Q: What is the target, and where does the antibody Fv meet it? These are the sequences.

Target: MREKQIEQKLVKEIKKLNGLCLKLTCPGFAGMPDRLILLPTGRIGFVEVKRKGEKPRPIQITRHKLLKSLGFKVYVLDDEKQIKEVIRNILGGDA

Starting Fv: VH: QVQLQESGPGLVKPSETLSLTCTVSGFSVREANWHWVRQAPGKGLEWLGVINISLNTNYNTPFTSRLTISVDTSKNQFSLKLSSVTAADTAVYYCARDDLFSLDHWGQGTLVTVSS VL: EIVLTQSPDFQSVTPKEKVTITCRASQSVYFILHWYQQKPDQSPKLLIKHASTLVSGIPSRFSGSGSGTDFTLTINSLEAEDAATYYCQQNLRYPVTFGQGTKLEIK

Here is the predicted structure of the unmutated complex.
């Protein structure tokens, strides 16, 4: 499954919830997740999109740990079947 | 389009296992989360459990020891087994599709009576 | 467990009048609250999803509002066919829960 197809599906699903799935670019701060998810009632999450079975690079792992230490939700998405559960987790629901 | 239909015995004896099947048409059973909900005569809706796309389940607390939800991909079905039934399990049983947290399609419901 | 408390339990209403049904959650469900209509001897039917989104095919006299813990279903001009029991439902946290229901009857 191609990374771009998974990412496009994520954008579409977030839009159905009246949210924004923004491409995140942080010059000078490498390894930030690909997508910033903004959902109604002020819910925020970060998503790193990967090809099936592909793992985050070491710098990305470092950034994910940093974001989690600040209290933010960060997920790695490598299968479109994960999208709905990632959204539930960003919203603070049970897995 | 998407249709769900419950099937199974309408009468089950106390202490036995209630077994129901939901047949899904117009949509792949592998591509959504699927719920079972019941309604005792004259009562409100009671959630029983869900099976998600990854085949993980979550059951309502009173049913955790008695309830099994499973998927049969080859028949495009999902099913419910509720063991050790009593008269309190007499209800109309519904299957439903979960689409982004809402239950957007429901079966017609099937009455199951638990009686000797 | 998140308890959903509807108000009122029962209401007898004259056609053409505005009806308001409330649902209060014991803890925040954000916008993950849905409304269902159930007519006698029928399956529940989804009316409003995600607090305020009208489902395709549902008459525009139905609307939903609220977020967090306090939610409202409104029927702006009641029709005879709207006599039914209405349920709110949250699906953010397991167990999924429903309100106790609000029965509307025509006077």

A: It is a bacterial nuclease. The site includes helical residues around L17 and from K81 to L91, the stretch from L39 to R43, and the tail from G92 onward. Numbering is sequential along each chain. All structures and binding changes here are computed predictions, not measurements.

Q: Is light-chain Y30H an improvement over the starting design?

A: Yes, a large predicted improvement, and it becomes the baseline. Histidine keeps tyrosine's packing against target T41, R43 and L91, and adds hydrogen bonds to T41 and the L91 backbone, which probably anchor the ring.

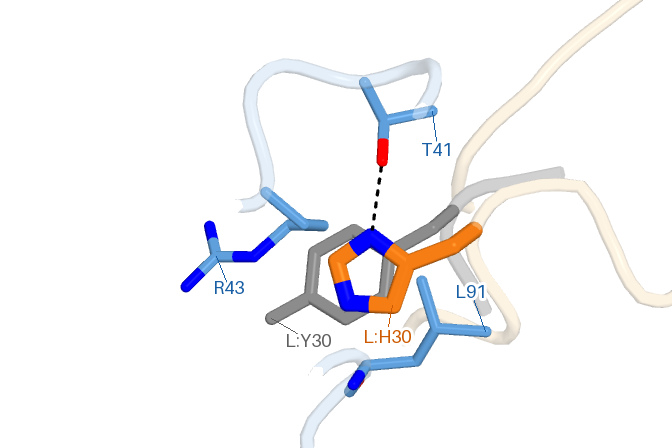
Light-chain Y30H, with the old side chain gray, the new one orange, and target T41, R43 and L91 blue. Only one of the repeated predictions is pictured each time, with dashes for its possible hydrogen bonds; some don't hold up in repeat predictions, and the text doesn't count them.

Q: Does the antibody bind better with light-chain H30D?

A: No, it is predicted to bind worse, so histidine stays. Aspartate hydrogen-bonds to target T41 and gains a salt bridge with R43, but gives up the packing and the L91 backbone bond. Charge pairing apparently cannot cover that loss.

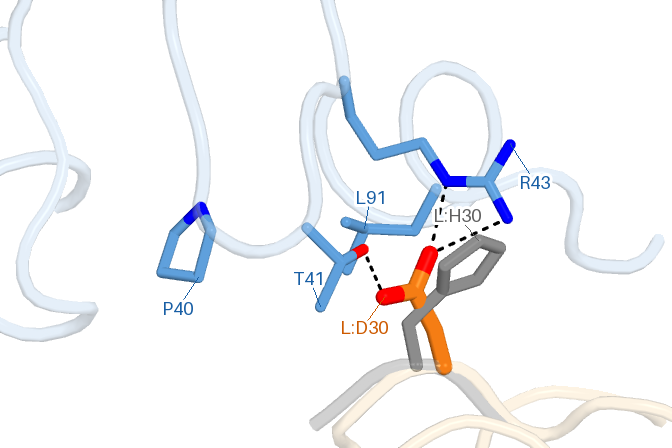
Light-chain H30D beside target P40, T41, R43 and L91.

Q: Imagine changing the baseline only by light-chain L92K. How would affinity compare?

A: Predicted affinity is far lower. Leucine rests against target L91 and G93 while its backbone hydrogen-bonds to R88. The lysine variant cannot be placed reliably, but a positive charge plausibly suits neither the nonpolar contact nor the nearby arginine.

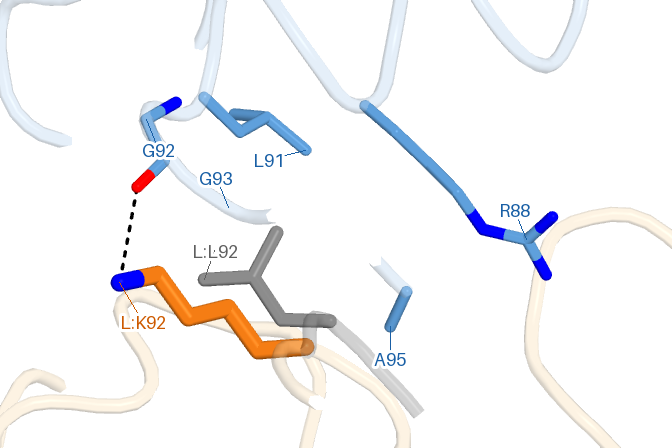
Light-chain L92K near target R88, L91 and G93.

Q: Is heavy-chain R30N with light-chain H30E an improvement?

A: Yes, a predicted improvement, and both carry forward. Asparagine makes no lasting contact but removes a positive charge near target K81. Glutamate loses histidine's bond to the target L91 backbone, keeps the packing and T41 hydrogen bond, and adds a salt bridge with R43. Light-chain F31 also gains contact with target T41. Either substitution, or both, could be responsible.

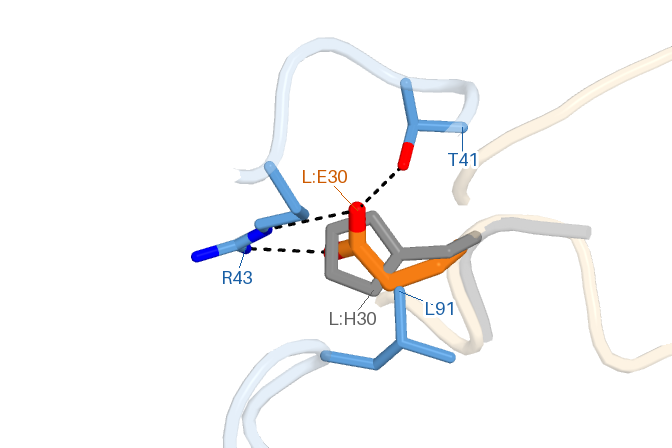
Light-chain H30E beside target T41, R43 and L91.

Q: Does it bind better with light-chain E30D?

A: No, modelled binding is far worse. The shorter acid keeps the polar links to target T41 and R43 but stops packing against them and L91. Light-chain F31 also loses target T41. With charge unchanged, glutamate's extra reach seems to matter.

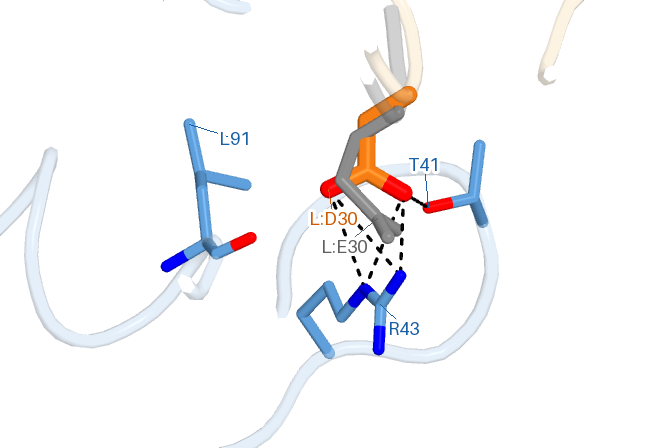
Light-chain E30D with target T41, R43 and L91.

Q: Suppose heavy-chain S54E and L100K come together. How would affinity compare?

A: It is expected to be far lower. In the baseline, the serine only grazes target K81, and the leucine lies against K16 and L17. Lysine might be repelled by target K16, but the variant has no dependable structure, and neither substitution is isolated.

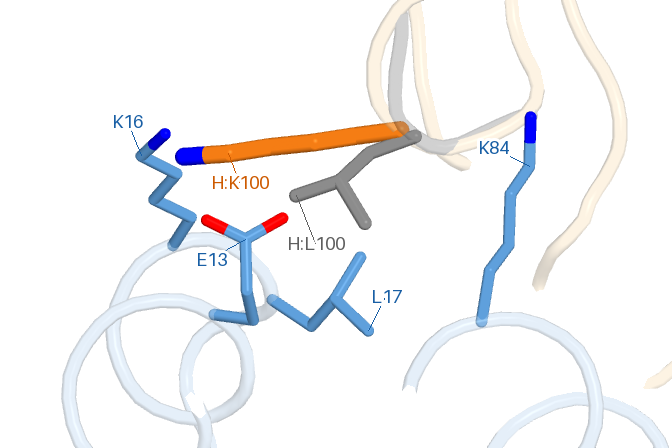
Heavy-chain L100K, laid onto the baseline's pose, near target E13, K16, L17 and K84.

Q: Is heavy-chain L100A an improvement over the baseline?

A: No, it is predicted to be on par, and leucine stays. Alanine keeps contact with target K16 but loses L17. Neighbours may compensate: heavy-chain F101 reaches target L17, heavy-chain D99 pairs with target K16, and light-chain T53 hydrogen-bonds to target N18.

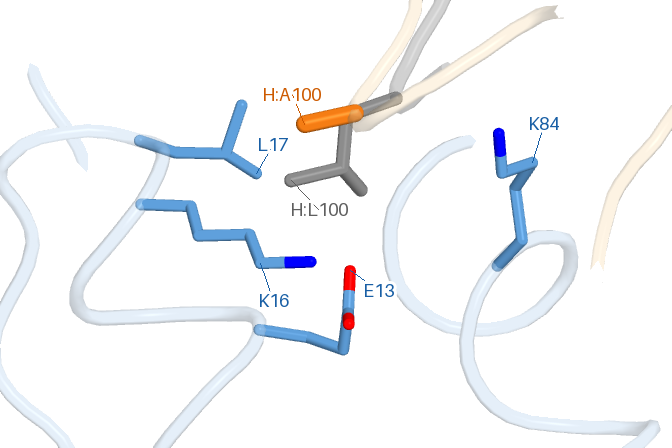
Heavy-chain L100A near target E13, K16, L17 and K84.

Q: Does light-chain Y94D make it bind better?

A: No, computed binding is about the same, so tyrosine remains. Tyrosine packs against and hydrogen-bonds to target R88, whereas aspartate hardly reaches it. The contacts do not explain why this costs so little.

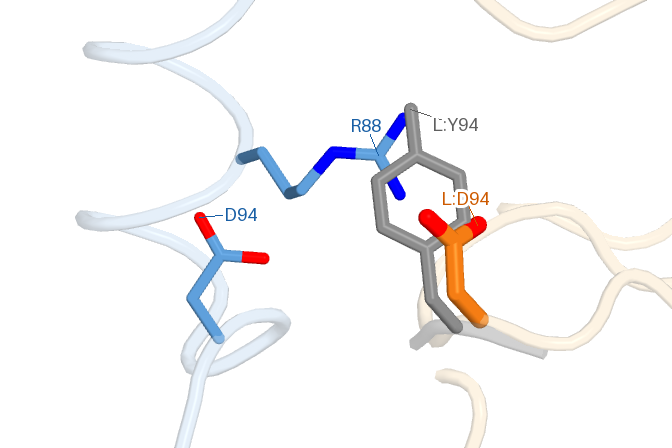
Light-chain Y94D beside target R88 and D94.

Q: Picture the baseline with light-chain F31I and L92Q. What happens to affinity?

A: It drops sharply in the prediction. Isoleucine keeps phenylalanine's contacts with target L17 and P40 but loses T41 and L91. Glutamine trades leucine's target L91 packing and R88 bond for hydrogen bonds to the L91 and D94 backbones. Despite new contacts along that light-chain loop, heavy-chain D98 loses its salt bridge with target K84, and light-chain E30 loses some packing. The blame cannot be divided between the substitutions.

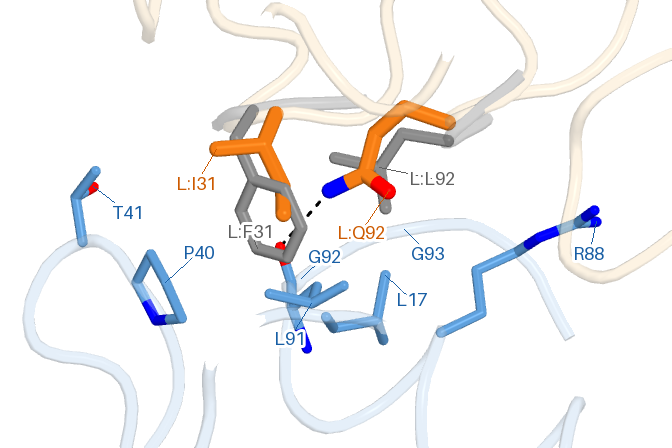
Light-chain F31I and L92Q among target L17, P40, T41, R88 and L91.

Q: Is light-chain F31Y an improvement?

A: No, it is a predicted step backward. Tyrosine hydrogen-bonds to the target L17 backbone and still meets P40 and L91, but no longer packs against L17 or T41. Light-chain E30 also loses packing with target T41 and R43. Accommodating the hydroxyl may shift the ring.

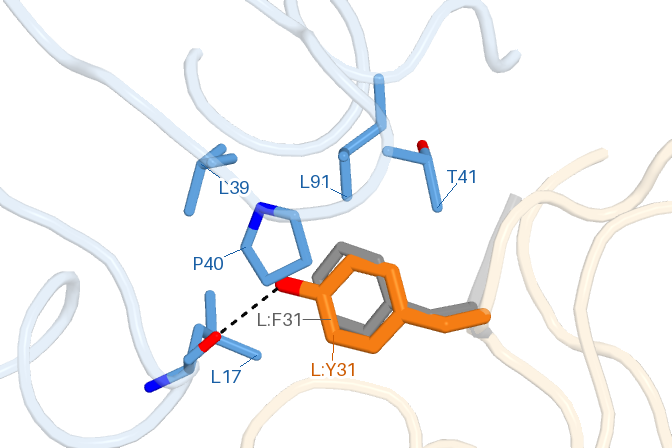
Light-chain F31Y among target L17, P40, T41 and L91.

Q: Does the antibody bind better with light-chain F31Q?

A: No, it is predicted to bind far worse. All the ring's packing gives way to a hydrogen bond with the target P40 backbone, and light-chain E30 loses its hold on target T41. This largely nonpolar patch seems to prefer a plain aromatic ring.

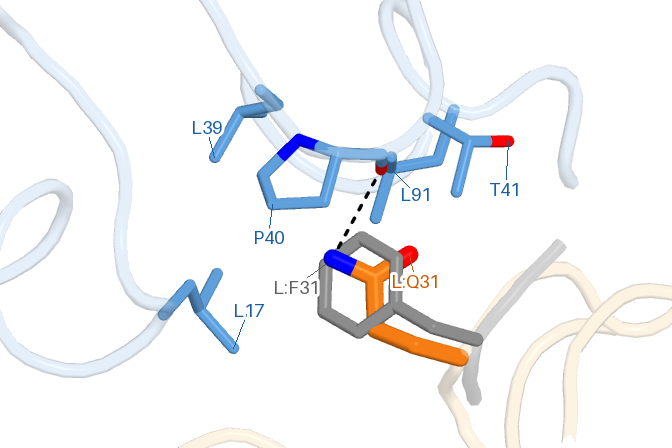
Light-chain F31Q among target L17, P40, T41 and L91.

Q: Imagine heavy-chain S54I together with light-chain L92F. How would affinity compare?

A: Expected affinity is far lower, with no trustworthy arrangement of the complex. Phenylalanine may be too bulky where leucine meets target L91 and G93, but isoleucine, replacing a serine that skims target K81, could also contribute.

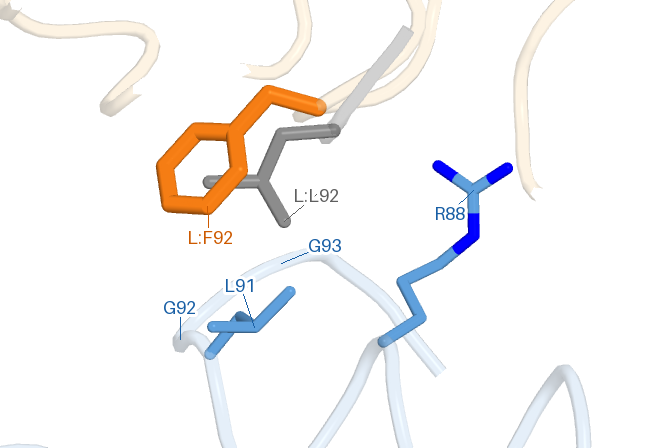
Light-chain L92F near target R88, L91, G92 and G93.

Q: Is light-chain L92I an improvement over the baseline?

A: No, the prediction is worse. Isoleucine preserves the backbone bond to target R88 and the packing with L91 but misses G93. Since the two side chains are isomers, shape is the likely reason.

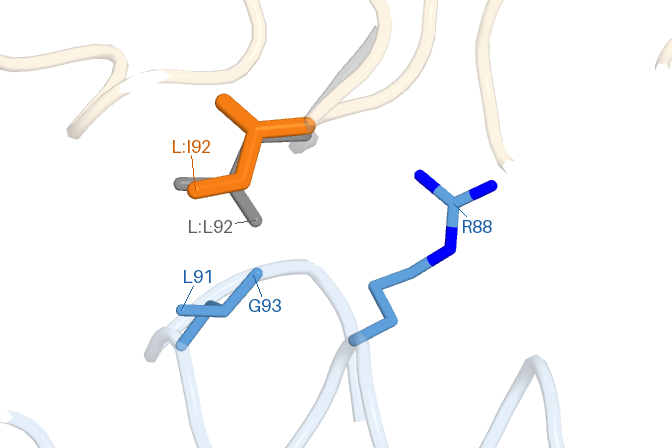
Light-chain L92I beside target R88, L91 and G93.

Q: Does it bind better with heavy-chain F101D?

A: No, computed binding is far worse. Phenylalanine lies against target K84, I87 and R88. The variant's contacts are uncertain, but a small acid probably cannot replace a ring covering isoleucine and the hydrocarbon stems of those basic residues.

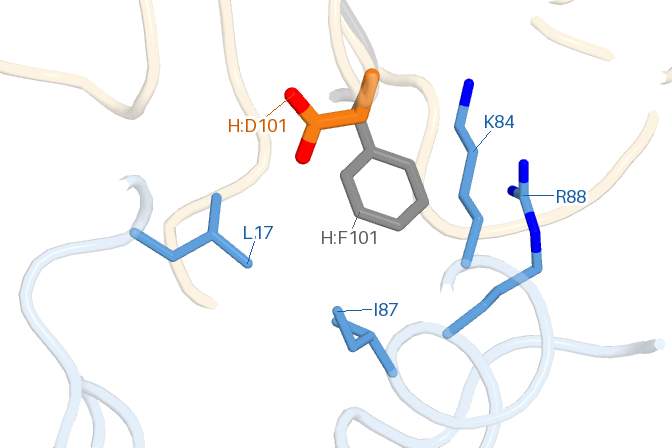
Heavy-chain F101D, laid onto the baseline's pose, near target L17, K84, I87 and R88.

Q: If only light-chain R93H differs, how does affinity compare?

A: Predicted affinity is roughly unchanged, and arginine is kept. Histidine still touches target G93 but loses the hydrogen bond to the G92 backbone, suggesting that bond is dispensable.

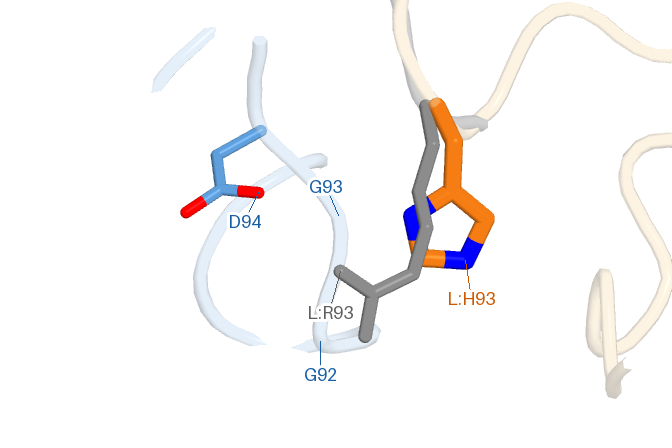
Light-chain R93H beside target G92, G93 and D94.

Q: Is heavy-chain D98S with light-chain R93F an improvement?

A: No, it is a large predicted step backward. Serine gives up the salt bridge with target K84, while phenylalanine loses the G92 hydrogen bond and lies along target G92 to D94. Other contacts rearrange, with light-chain E30 losing some packing. The lost salt bridge is a plausible cause, though no variant isolates it.

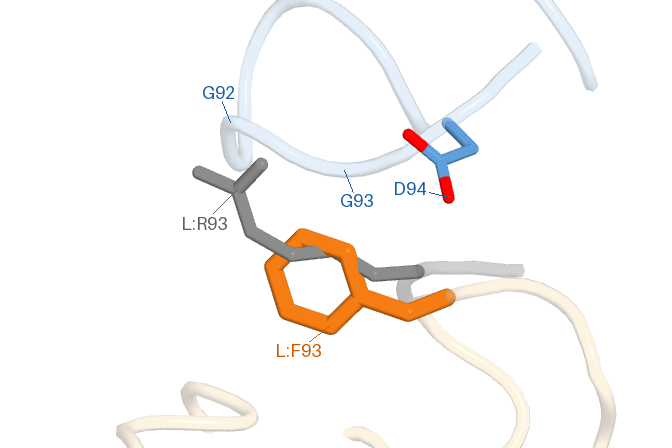
Light-chain R93F beside target G92, G93 and D94.

Q: Does the antibody bind better with heavy-chain N33D?

A: Yes, it is predicted to bind better, and this becomes the baseline. Asparagine only brushes target K84, whereas the similarly sized aspartate forms a salt bridge with it. The added charge probably explains the gain.

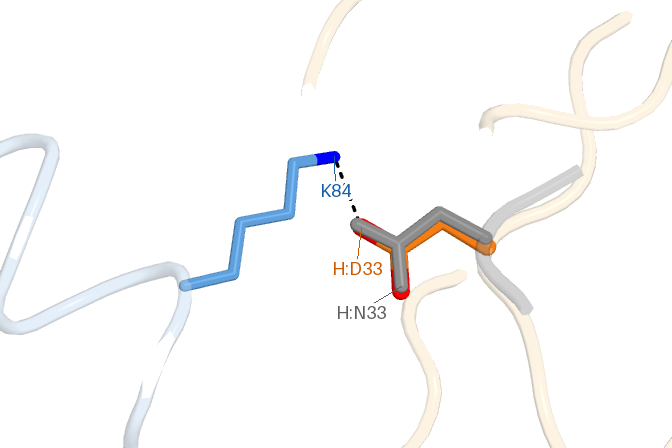
Heavy-chain N33D beside target K84.

Q: Imagine this baseline with light-chain E30L. How would affinity compare?

A: Modelled affinity is lower, so glutamate stays. Leucine packs against target R43 and L91 but loses the salt bridge and all contact with T41. Elsewhere, heavy-chain D99 nears the like-charged target E13, and light-chain T53 gains a bond to target N18. Packing alone seems insufficient here.

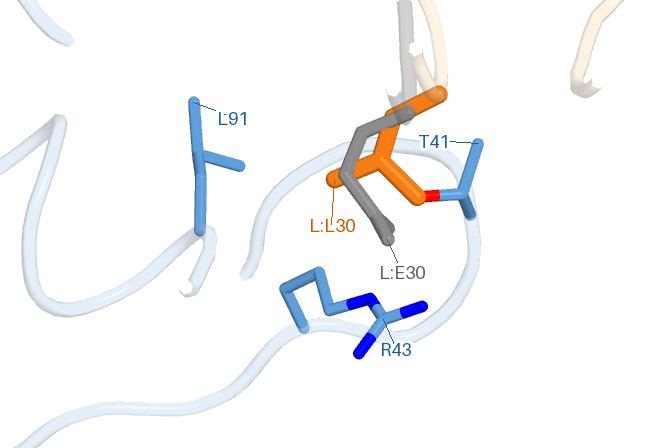
Light-chain E30L with target T41, R43 and L91.

Q: Which design ranks highest overall?

A: The one carrying heavy-chain R30N and N33D and light-chain Y30E. It is predicted to bind far better than the start, with a confidently modelled interface.

Its sequence: VH: QVQLQESGPGLVKPSETLSLTCTVSGFSVNEADWHWVRQAPGKGLEWLGVINISLNTNYNTPFTSRLTISVDTSKNQFSLKLSSVTAADTAVYYCARDDLFSLDHWGQGTLVTVSS VL: EIVLTQSPDFQSVTPKEKVTITCRASQSVEFILHWYQQKPDQSPKLLIKHASTLVSGIPSRFSGSGSGTDFTLTINSLEAEDAATYYCQQNLRYPVTFGQGTKLEIK

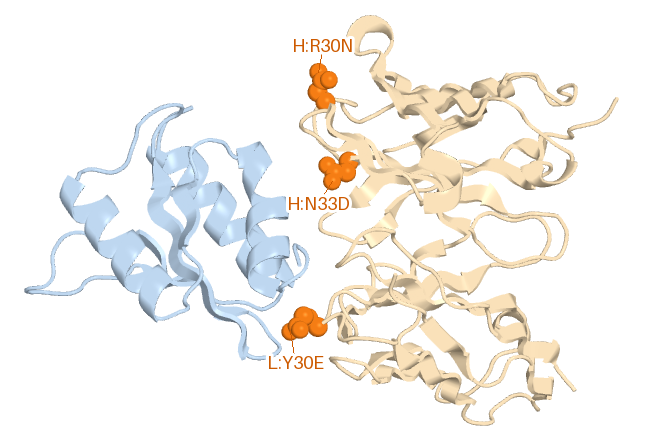
The whole complex, with the target pale blue, the antibody pale orange, and side chains that differ from the start as orange spheres.

Q: What does this target want from a binder?

A: The predictions favor closely fitted nonpolar side chains: light-chain F31 against target L17, P40 and L91, light-chain L92 against target L91 and G93, and heavy-chain F101 against target K84, I87 and R88.

They also favor acids facing basic residues. Heavy-chain D33 and D98 pair with target K84, and light-chain E30 is long enough to combine packing with polar bonds to target T41 and R43. A neutral heavy-chain residue 30 may help near target K81.

Heavy-chain 100 and light-chain 93 and 94 each tolerate the substitution tried there alone. The predictions discourage charged or polar replacements at the three nonpolar anchors, a reshaped light-chain 92, and a light-chain 30 that offers only packing or only polar bonds.